Q: The target is a DUF2478 domain-containing protein from Rhodospirillaceae, possibly just one domain of it: MAQEAQVSPIGVILHSGRSGSEALLERFATGLREQGVTVGGLIQRSVPLPNGHSRMELVDLISGRRYLISQDLGPGSSSCCLDPSGLAEASEVLRREIARRPALLVVNKFAGAESEGKGLLTDMFDAVDHGIPVLTCLSQRYKAQWDLLTGGAGTMLAPDDASLRAWWSSIQ

The starting binder is a nanobody: QVQLQESGGGLVQAGGSLRLSCVASGRIFSNDALVWFRQAPGKERKFVAAIQGGFPYYAESVKGRFTISRDNAKNTVHLQMNSLKPEDTAVYYCHSENDFTDEEYWGKGTQVTVSS

Folding the sequences together gives this model.
């Protein structure tokens, strides 16, 4: 039955600076939902700015609600920093969706906040504790911190559709 | 909008040292990750070291031998490479990204060759 019962249900799209991993994650999650799979969690989208830069937002896969997780520090500023209130709201989304026991929970990425043991990391662990498969993105620069904080959990996936589909198939 | 240029590569004997520099032109935020990757011929690009918010990150294969640092006044990141080994031979690329945007920028690379 559970041939992979001792394998963590965490898929980790491991990338070397390619920003397209977030779009891949969204495309994969959307495809599963179109097949009737209950997929919850947060995806990331870029919002272009007039100055040629971009700002990211998190989107609740179920409700479509958007959360800005970065903030503009004022006119003329080029700084981009974490918006704590947006992140707190995103965390509440994940907690609510874990309670719904989806077949897959998408967490947009493991990055700076998570590498410090903060951000959405606790919510990711809660999903795993409830036996909910998790799919997320990880830059190679954070791989050592991932291993430290998770004990080397999860399956590292190449950033392509075939790898994600193989992983999903393997955990059904 | 951001251009990255690496320098400092070259040929060195095993056990030697090199210092790579990457100068950024354009806007770089203090919380941007400045990253060194390397790529040997026919192999995939691999993470080497990064500095973000003053905190360095290293691949296990270079920890203790390489040191990354940032000079904010000159908008430059450095990679001091000591105790070089033939397996460190690669093109080294400077890279910039930010956790809160999809933006990333790459330099053209600088060759490091370590002879045995």
């Amino acid at each position: 039955m559970a041939q992979e019962a001792q394998v963590s249900p965490i898929g980790v799209i491991l990338h070397s600076g390619r920003s397209g991993s977030e779009a891949l994650l969204e495309r994969f999650a959307t495809g599963l939902r179109e097949q009737g799979v209950t997929v919850g969690g947060l995806i990331q989208r870029s919002v272009p700015l007039p100055n040629g830069h971009s700002r990211m937002e998190l989107v609740d896969l179920i409700s479509g609600r958007r959360y800005l997780i970065s903030q503009d520090l004022g006119p003329g500023s080029s700084s981009c920093c974490l918006d704590p209130s947006g992140l707190a709201e995103a965390s509440e989304v994940l907690r609510r969706e874990i309670a719904r026991r989806p077949a897959l929970l998408v967490v947009n990425k493991f990055a700076g906040a998570e590498s410090e043991g903060k951000g959405l990391l606790t919510d990711m662990f809660d999903a795993v504790d409830h036996g909910i498969p998790v799919l997320t993105c990880l830059s190679q620069r954070y791989k050592a911190q991932w291993d430290l904080l998770t004990g080397g959990a999860g399956t590292m996936l190449a950033p392509d559709d075939a790898s994600l589909r193989a992983w999903w198939s393997s955990i059904q | 909008q951001v251009q990255l240029q690496e320098s400092g590569g070259g040929l060195v004997q095993a056990g030697g040292s090199l210092r790579l520099s990457c100068v950024a032109s354009g806007r770089i935020f203090s919380n941007d990750a400045l990253v060194w990757f390397r790529q040997a011929p026919g192999k995939e690009r691999k993470f080497v070291a990064a500095i973000q918010g003053g905190f360095p990150y290293y691949a296990e294969s270079v920890k203790g031998r390489f040191t990354i640092s940032r000079d904010n006044a000159k908008n430059t990141v450095h990679l001091q490479m000591n105790s070089l080994k033939p397996e460190d031979t690669a093109v080294y690329y400077c890279h910039s990204e930010n956790d809160f945007t999809d933006e990333e920028y790459w330099g053209k690379g600088t060759q490091v060759t370590v002879s045995s």

Where do they meet?

A: The nanobody's CDR2 and nearby framework face target Gln140, Arg141 and Tyr142, on a helix. CDR3 reaches from there to target Arg18, Ser46, Met56 and the loop around Cys80. Numbering runs sequentially along each chain. All structures and changes in binding here are computed, and none has been confirmed by measurement. Each variant is compared with the template, the best design up to that point.

Q: Glu104, in CDR3, rests against target Arg18. What does E104P do?

A: It is predicted to be very damaging, and no reliable pose emerges. Proline removes a negative charge beside the arginine and restricts the backbone; either might be responsible.

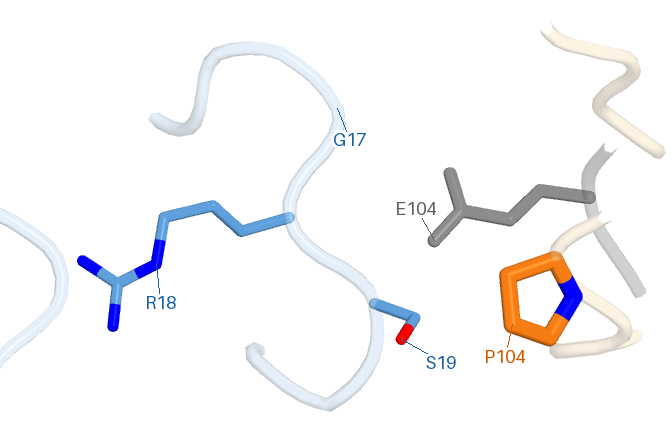
E104P near target Gly17, Arg18 and Ser19, with the old side chain gray, the new one orange and target residues blue. The close-ups each come from a single predicted structure, whose polar contacts are dashed; the text follows the consensus of the predictions, so the two can differ.

Q: Ala33, in CDR1, touches target Arg141. What about A33I?

A: The edit is predicted to diminish binding. Isoleucine meets the same arginine and finds no new partner, so its branched bulk may simply crowd the spot.

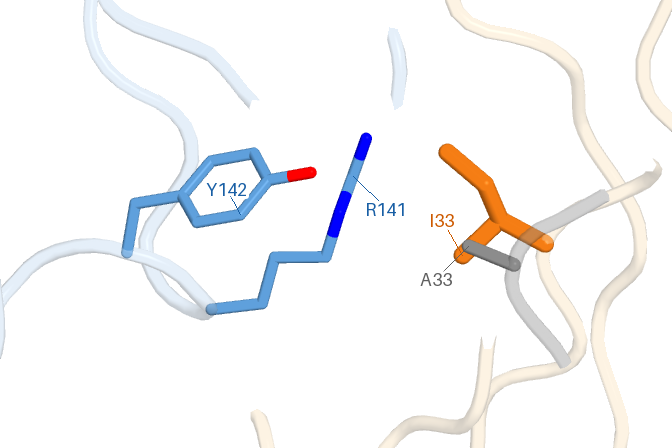
A33I beside target Arg141 and Tyr142.

Q: Phe55, in CDR2, has no lasting contact with the target. How does F55R fare?

A: It is predicted to boost binding and becomes the template. The arginine forms a salt bridge with target Glu116, probably because its long, positive side chain reaches an acid that phenylalanine cannot pair with. Elsewhere, binder Asp102 gains a hydrogen bond to target Ser54, while binder Phe100 loses touch with Cys81.

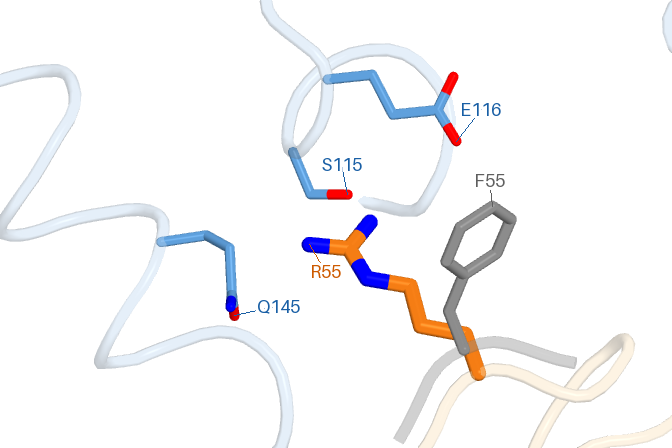
F55R with target Ser115, Glu116 and Gln145.

Q: Take S30D+Q52E+D102G. In CDR1, Ser30 hydrogen-bonds to the backbone of target Ser78. In CDR2, Gln52 bonds to target Arg141 and Tyr142, and in CDR3, Asp102 bonds to target Ser46 and Ser54 and lies against Met56.

A: Together these are predicted to be advantageous, and all three carry forward. Asp30 bonds to Ser78, including backbone to backbone. Glu52 keeps the Tyr142 bond and makes a salt bridge with Arg141, while Gly102 only grazes the target. Binder Asp99 also gains a salt bridge with target Arg18. Better charge pairing is plausible, but no single edit can take the credit.

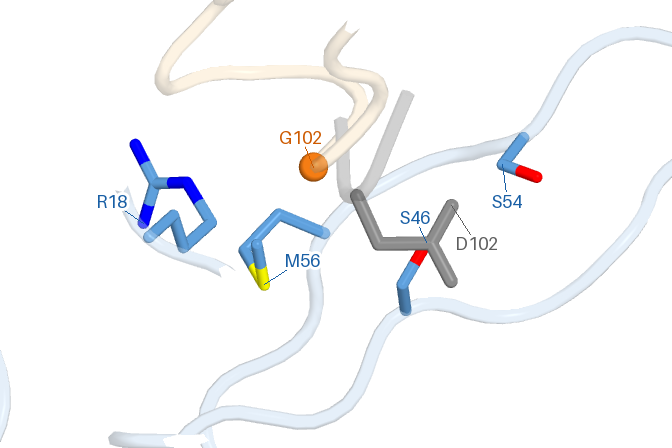
D102G with target Arg18, Ser46, Ser54 and Met56.

Q: Asp99, in CDR3, now pairs with target Arg18 and Arg141 and touches Ala111. What comes of D99E?

A: A boost in binding is predicted, making this the template. Glu99 stays against Ala111 and hydrogen-bonds to the backbone of target Gly112, perhaps helped by its extra length. Binder Phe100 regains target Cys81, and binder Arg45 meets Ser16. Yet both salt bridges at position 99 vanish, as does the one from binder Arg55, so the contacts explain the gain only partly.

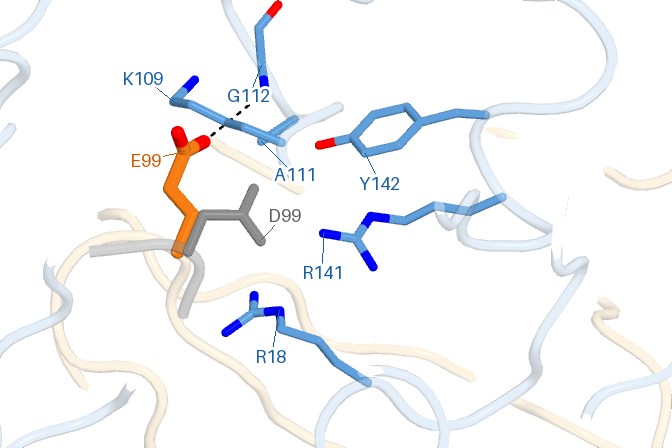
D99E among target Arg18, Ala111, Gly112 and Arg141.

Q: Phe100, in CDR3, makes a backbone-to-backbone hydrogen bond with target Met56 and nestles against Ser70, Cys80, Cys81 and Leu82. And F100I?

A: That is predicted to be damaging. Isoleucine keeps the backbone bond and most neighbors but loses Cys81. A broad aromatic ring likely fills this largely nonpolar patch better than a smaller, branched chain.

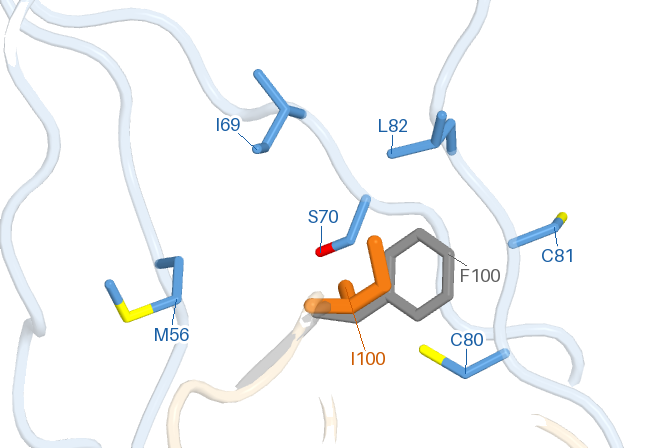
F100I with target Met56, Ser70, Cys80, Cys81 and Leu82.

Q: Consider E52R+E99N+T101I. Glu52 engages target Arg141 and Tyr142, Glu99 contacts Ala111 and Gly112, and the backbone of CDR3's Thr101 bonds to Ser46.

A: The combination is predicted to diminish binding sharply, and the model cannot place the nanobody with confidence. Arginine at 52 would put a positive charge next to target Arg141, a likely source of repulsion, though the other edits may contribute.

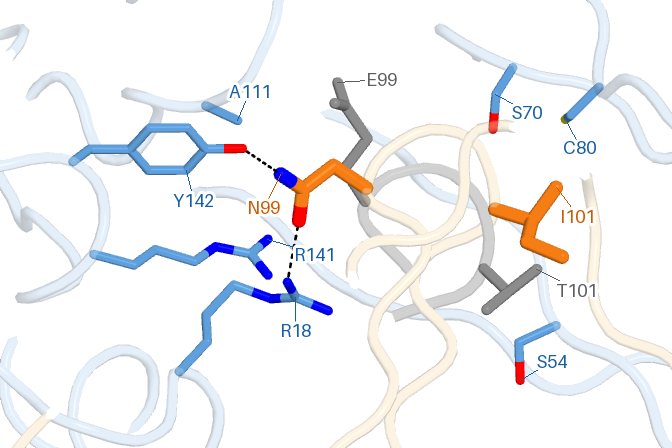
E99N and T101I with target Ser54, Cys80, Ala111 and Arg141.

Q: Tyr57, in CDR2, lies against target Tyr142 and Gln145. What happens with Y57L?

A: The prediction is severely damaging, with no dependable pose. Leucine is hydrophobic but shorter and has no flat face, which suggests that the tyrosine's ring matters against this helix.

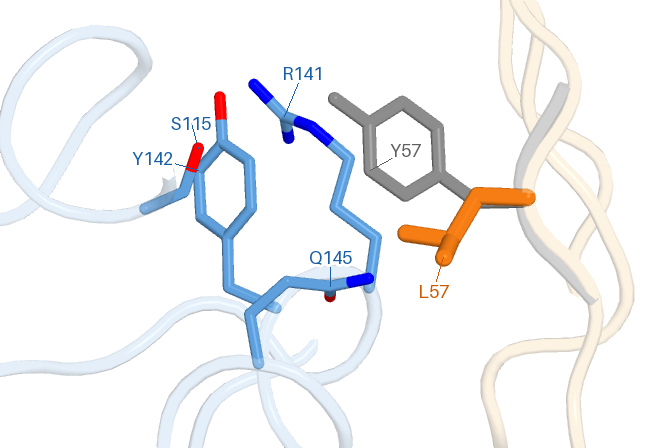
Y57L laid onto the template's pose, with target Arg141, Tyr142 and Gln145.

Q: Glu99 touches target Ala111 and bonds to the backbone of Gly112. What does E99G do?

A: Binding is predicted to diminish greatly. Glycine loses both contacts and just brushes target Met56. Binder Phe100 also loses its backbone bond to Met56, and binder Glu97 its packing against Arg141. The glutamate probably steadies neighboring parts of CDR3, which flexible glycine cannot do.

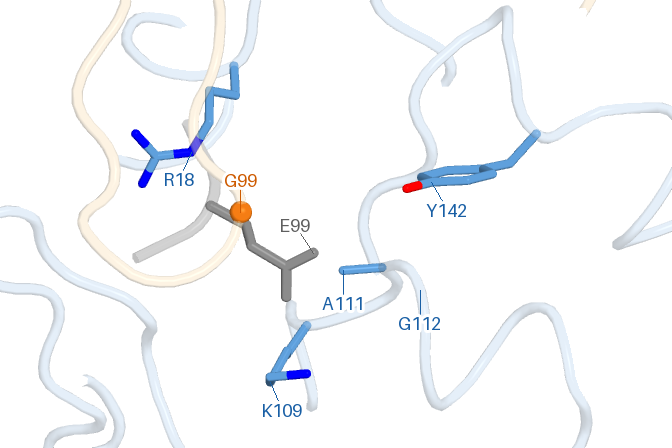
E99G with target Lys109, Ala111, Gly112 and Tyr142.

Q: How about F29P+N31S+A50T? In CDR1, Phe29 touches target Ser78 and Asn31 bonds to the backbone of Cys80. Ala50, in CDR2, sits against target Arg141.

A: This variant is predicted to be damaging. Pro29 still meets Ser78, but Ser31 holds no stable contact and Thr50 hardly reaches Arg141. Binder Tyr57 also leaves target Tyr142. Serine may be too short for the Cys80 bond, although the edits' effects cannot be separated.

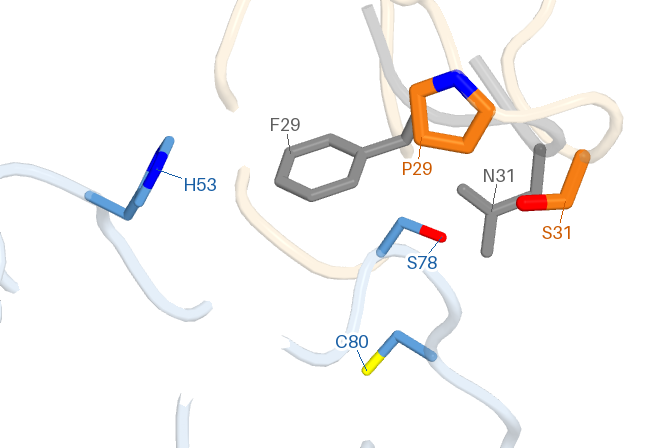
F29P and N31S with target His53, Ser78 and Cys80.

Q: Now R55P+F100I+G102W. Arg55 only skims target Glu116 and Gln145, Phe100 bonds to Met56 and fills the patch by Leu82, and Gly102 grazes Arg18, Ser46 and Met56.

A: These edits are predicted to diminish binding substantially. Pro55 has no regular partner, and Ile100 loses Cys81 and trades its Met56 bond for one to target Gln44. Trp102 spreads over target Arg18, Glu22, Gln44, Asn108 and Lys109, while binder Ala50 and Glu97 stop packing against Arg141. F100I is unfavorable alone, and the tryptophan may displace the loop further.

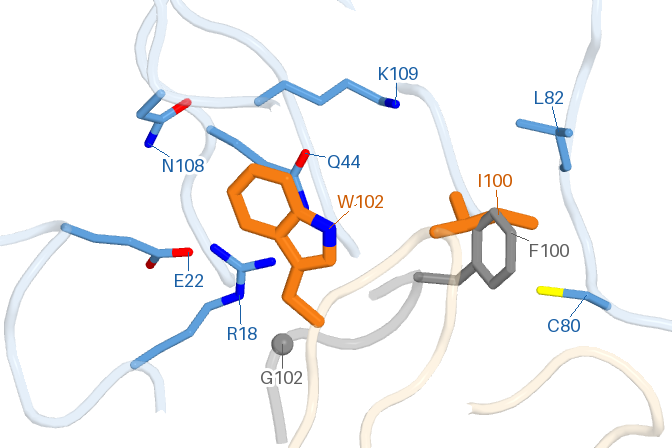
F100I and G102W with target Arg18, Glu22, Gln44, Cys80 and Leu82.

Q: Glu103, in CDR3, lies against target His53 and Ser54, hydrogen-bonding to the histidine and to the serine's backbone. What about E103F?

A: It is predicted to be highly damaging. Phenylalanine keeps only the packing against His53, and new backbone bonds elsewhere do not compensate. This polar strand seems to need hydrogen-bond acceptors, which the ring lacks.

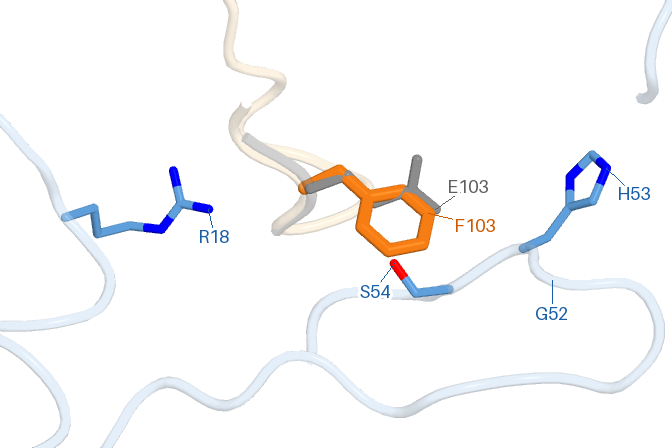
E103F with target Gly52, His53 and Ser54.

Q: In E52L+T101V+E103L, Glu52 starts out paired with target Arg141 and Tyr142, Thr101 with Ser46, and Glu103 with His53 and Ser54. How does it fare?

A: Predicted binding is much diminished. Val101 keeps the backbone bond to Ser46 and adds contacts with target Ser54 and Cys80, but Leu52 has no consistent partner and Leu103 makes only faint contact. Binder Tyr57 also loses target Tyr142. Removing acids from two polar sites is the likely cost, though the edits are not isolated.

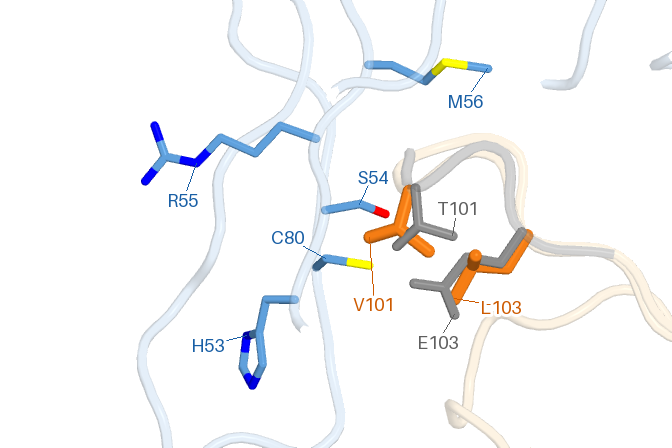
T101V and E103L with target His53, Ser54, Met56 and Cys80.

Q: Asn31 bonds to the backbone of target Cys80, Ala50 meets Arg141, and Gly102 lightly touches Arg18, Ser46 and Met56. What follows from N31V+A50Y+G102Y?

A: The set is predicted to be damaging. Val31 loses its bond. Tyr50 stays on Arg141 and bonds to target Gln145, while Tyr102 lies against target Glu22, Gln44, Arg45 and Ser46. However, binder Glu52 and Tyr57 both lose target Tyr142, so the added rings may come at the expense of existing contacts.

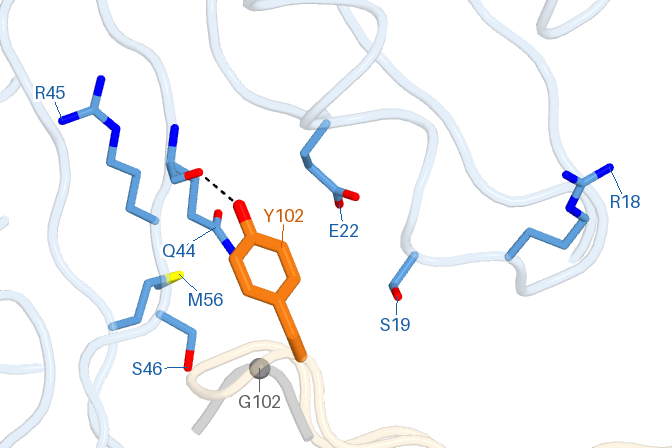
G102Y with target Glu22, Gln44, Arg45 and Ser46.

Q: And E52F+N98E+G102F? Glu52 engages target Arg141 and Tyr142, the backbone of CDR3's Asn98 bonds to Arg18, and Gly102 makes only glancing contacts.

A: They are predicted to diminish binding steeply, leaving no trustworthy pose. Phenylalanine at 52 can make neither the salt bridge nor the hydrogen bond, and a ring at 102 may disturb CDR3. Each edit's share is unknown.

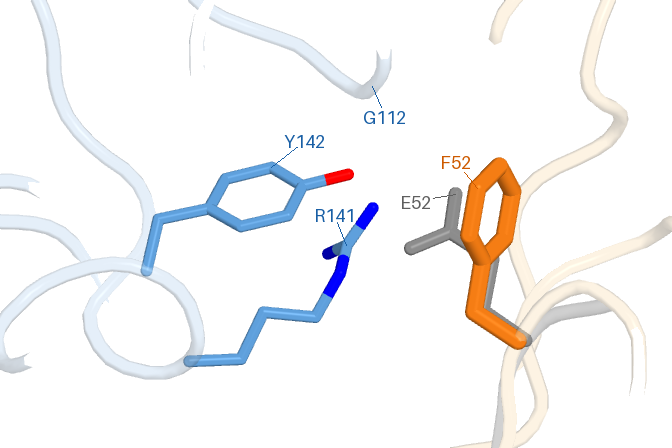
E52F laid onto the template's pose, with target Gly112, Arg141 and Tyr142.

Q: Take A50G+Y57H+E103K. Ala50 touches target Arg141, Tyr57 rests on Tyr142 and Gln145, and Glu103 bonds to His53 and Ser54.

A: The variant is predicted to be strongly damaging. Gly50 loses Arg141, and His57 bonds to Gln145 but no longer covers Tyr142. Lys103 scarcely reaches target Gly52 and Ser54, probably because its amine cannot accept hydrogen bonds as glutamate does. Any of these losses could contribute.

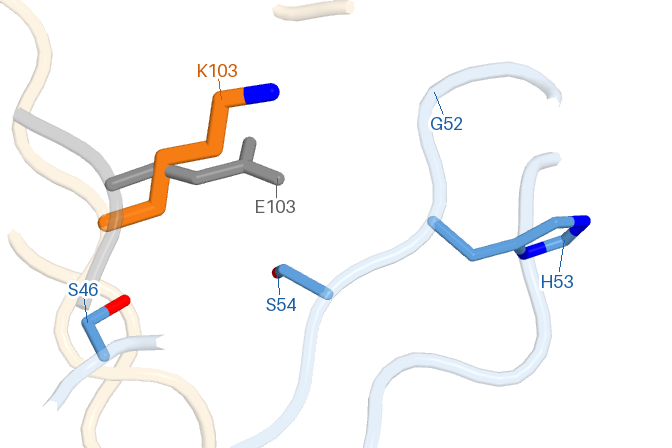
E103K with target Ser46, Gly52, His53 and Ser54.

Q: What about A50F+T101W+E103D, where Ala50 touches target Arg141, Thr101's backbone bonds to Ser46, and Glu103 holds His53 and Ser54?

A: Binding is predicted to diminish markedly. The pose shifts, with Phe50 still on Arg141, Trp101 against target Leu73, Gly74 and Cys80, and Asp103 bonding to His53 and Ser54. Binder Glu52 loses its salt bridge, and binder Tyr57 loses Tyr142. The two large rings may force the shift, though the shorter acid could also play a part.

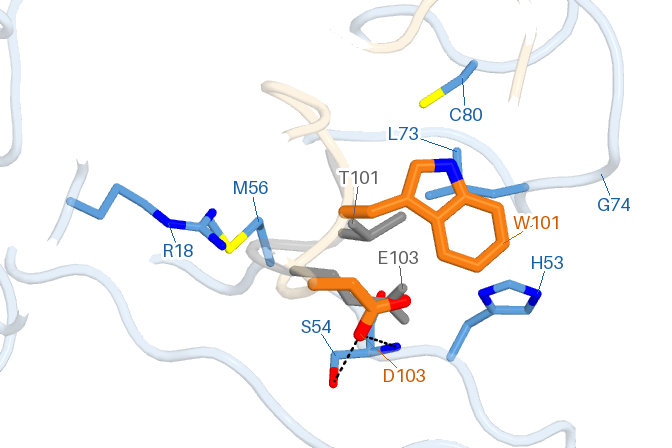
T101W and E103D with target His53, Ser54, Leu73, Gly74 and Cys80.

Q: Which design is best overall?

A: The template carrying S30D+Q52E+F55R+D99E+D102G. It has a confidently modelled interface and is predicted to bind far better than the start. Its sequence is: QVQLQESGGGLVQAGGSLRLSCVASGRIFDNDALVWFRQAPGKERKFVAAIEGGRPYYAESVKGRFTISRDNAKNTVHLQMNSLKPEDTAVYYCHSENEFTGEEYWGKGTQVTVSS

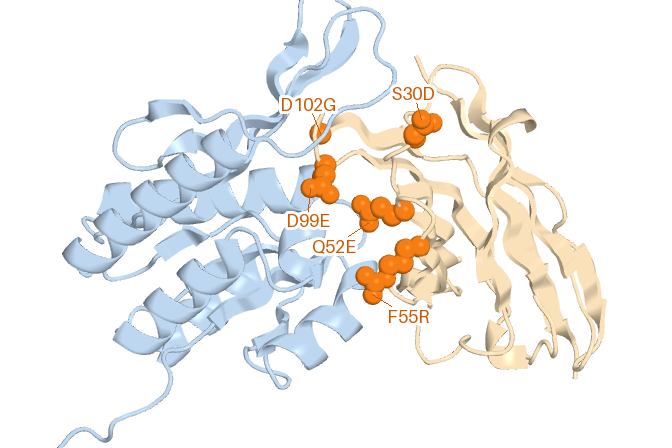
The final complex, with the target pale blue, the binder pale orange and side chains that differ from the start as orange spheres.

Q: What does this target want from a binder?

A: The predictions favor acids facing target Arg141, supplied by binder Glu52 and Glu97, with the latter also pairing with Arg18. They favor small alanines at binder positions 33 and 50, and Tyr57 against target Tyr142. Framework Phe47 meets target Gln140 and Arg141, though its importance is untested. Arginine is preferred to phenylalanine at binder position 55, although its salt bridge does not persist.

In CDR3, the predictions favor Glu99 reaching the backbone of target Gly112, the ring of Phe100 in the Cys80 to Leu82 patch, Glu103 accepting hydrogen bonds from His53 and Ser54, and Glu104 near Arg18.

Single edits argue against isoleucine at binder positions 33 or 100, leucine at 57, glycine at 99, phenylalanine at 103 and proline at 104. Less certainly, combined edits argue against losing the acid at 52 or the Asn31 bond, and against large rings at 50, 101 or 102, whose new contacts tend to come with the loss of established ones around target Arg141 and Tyr142.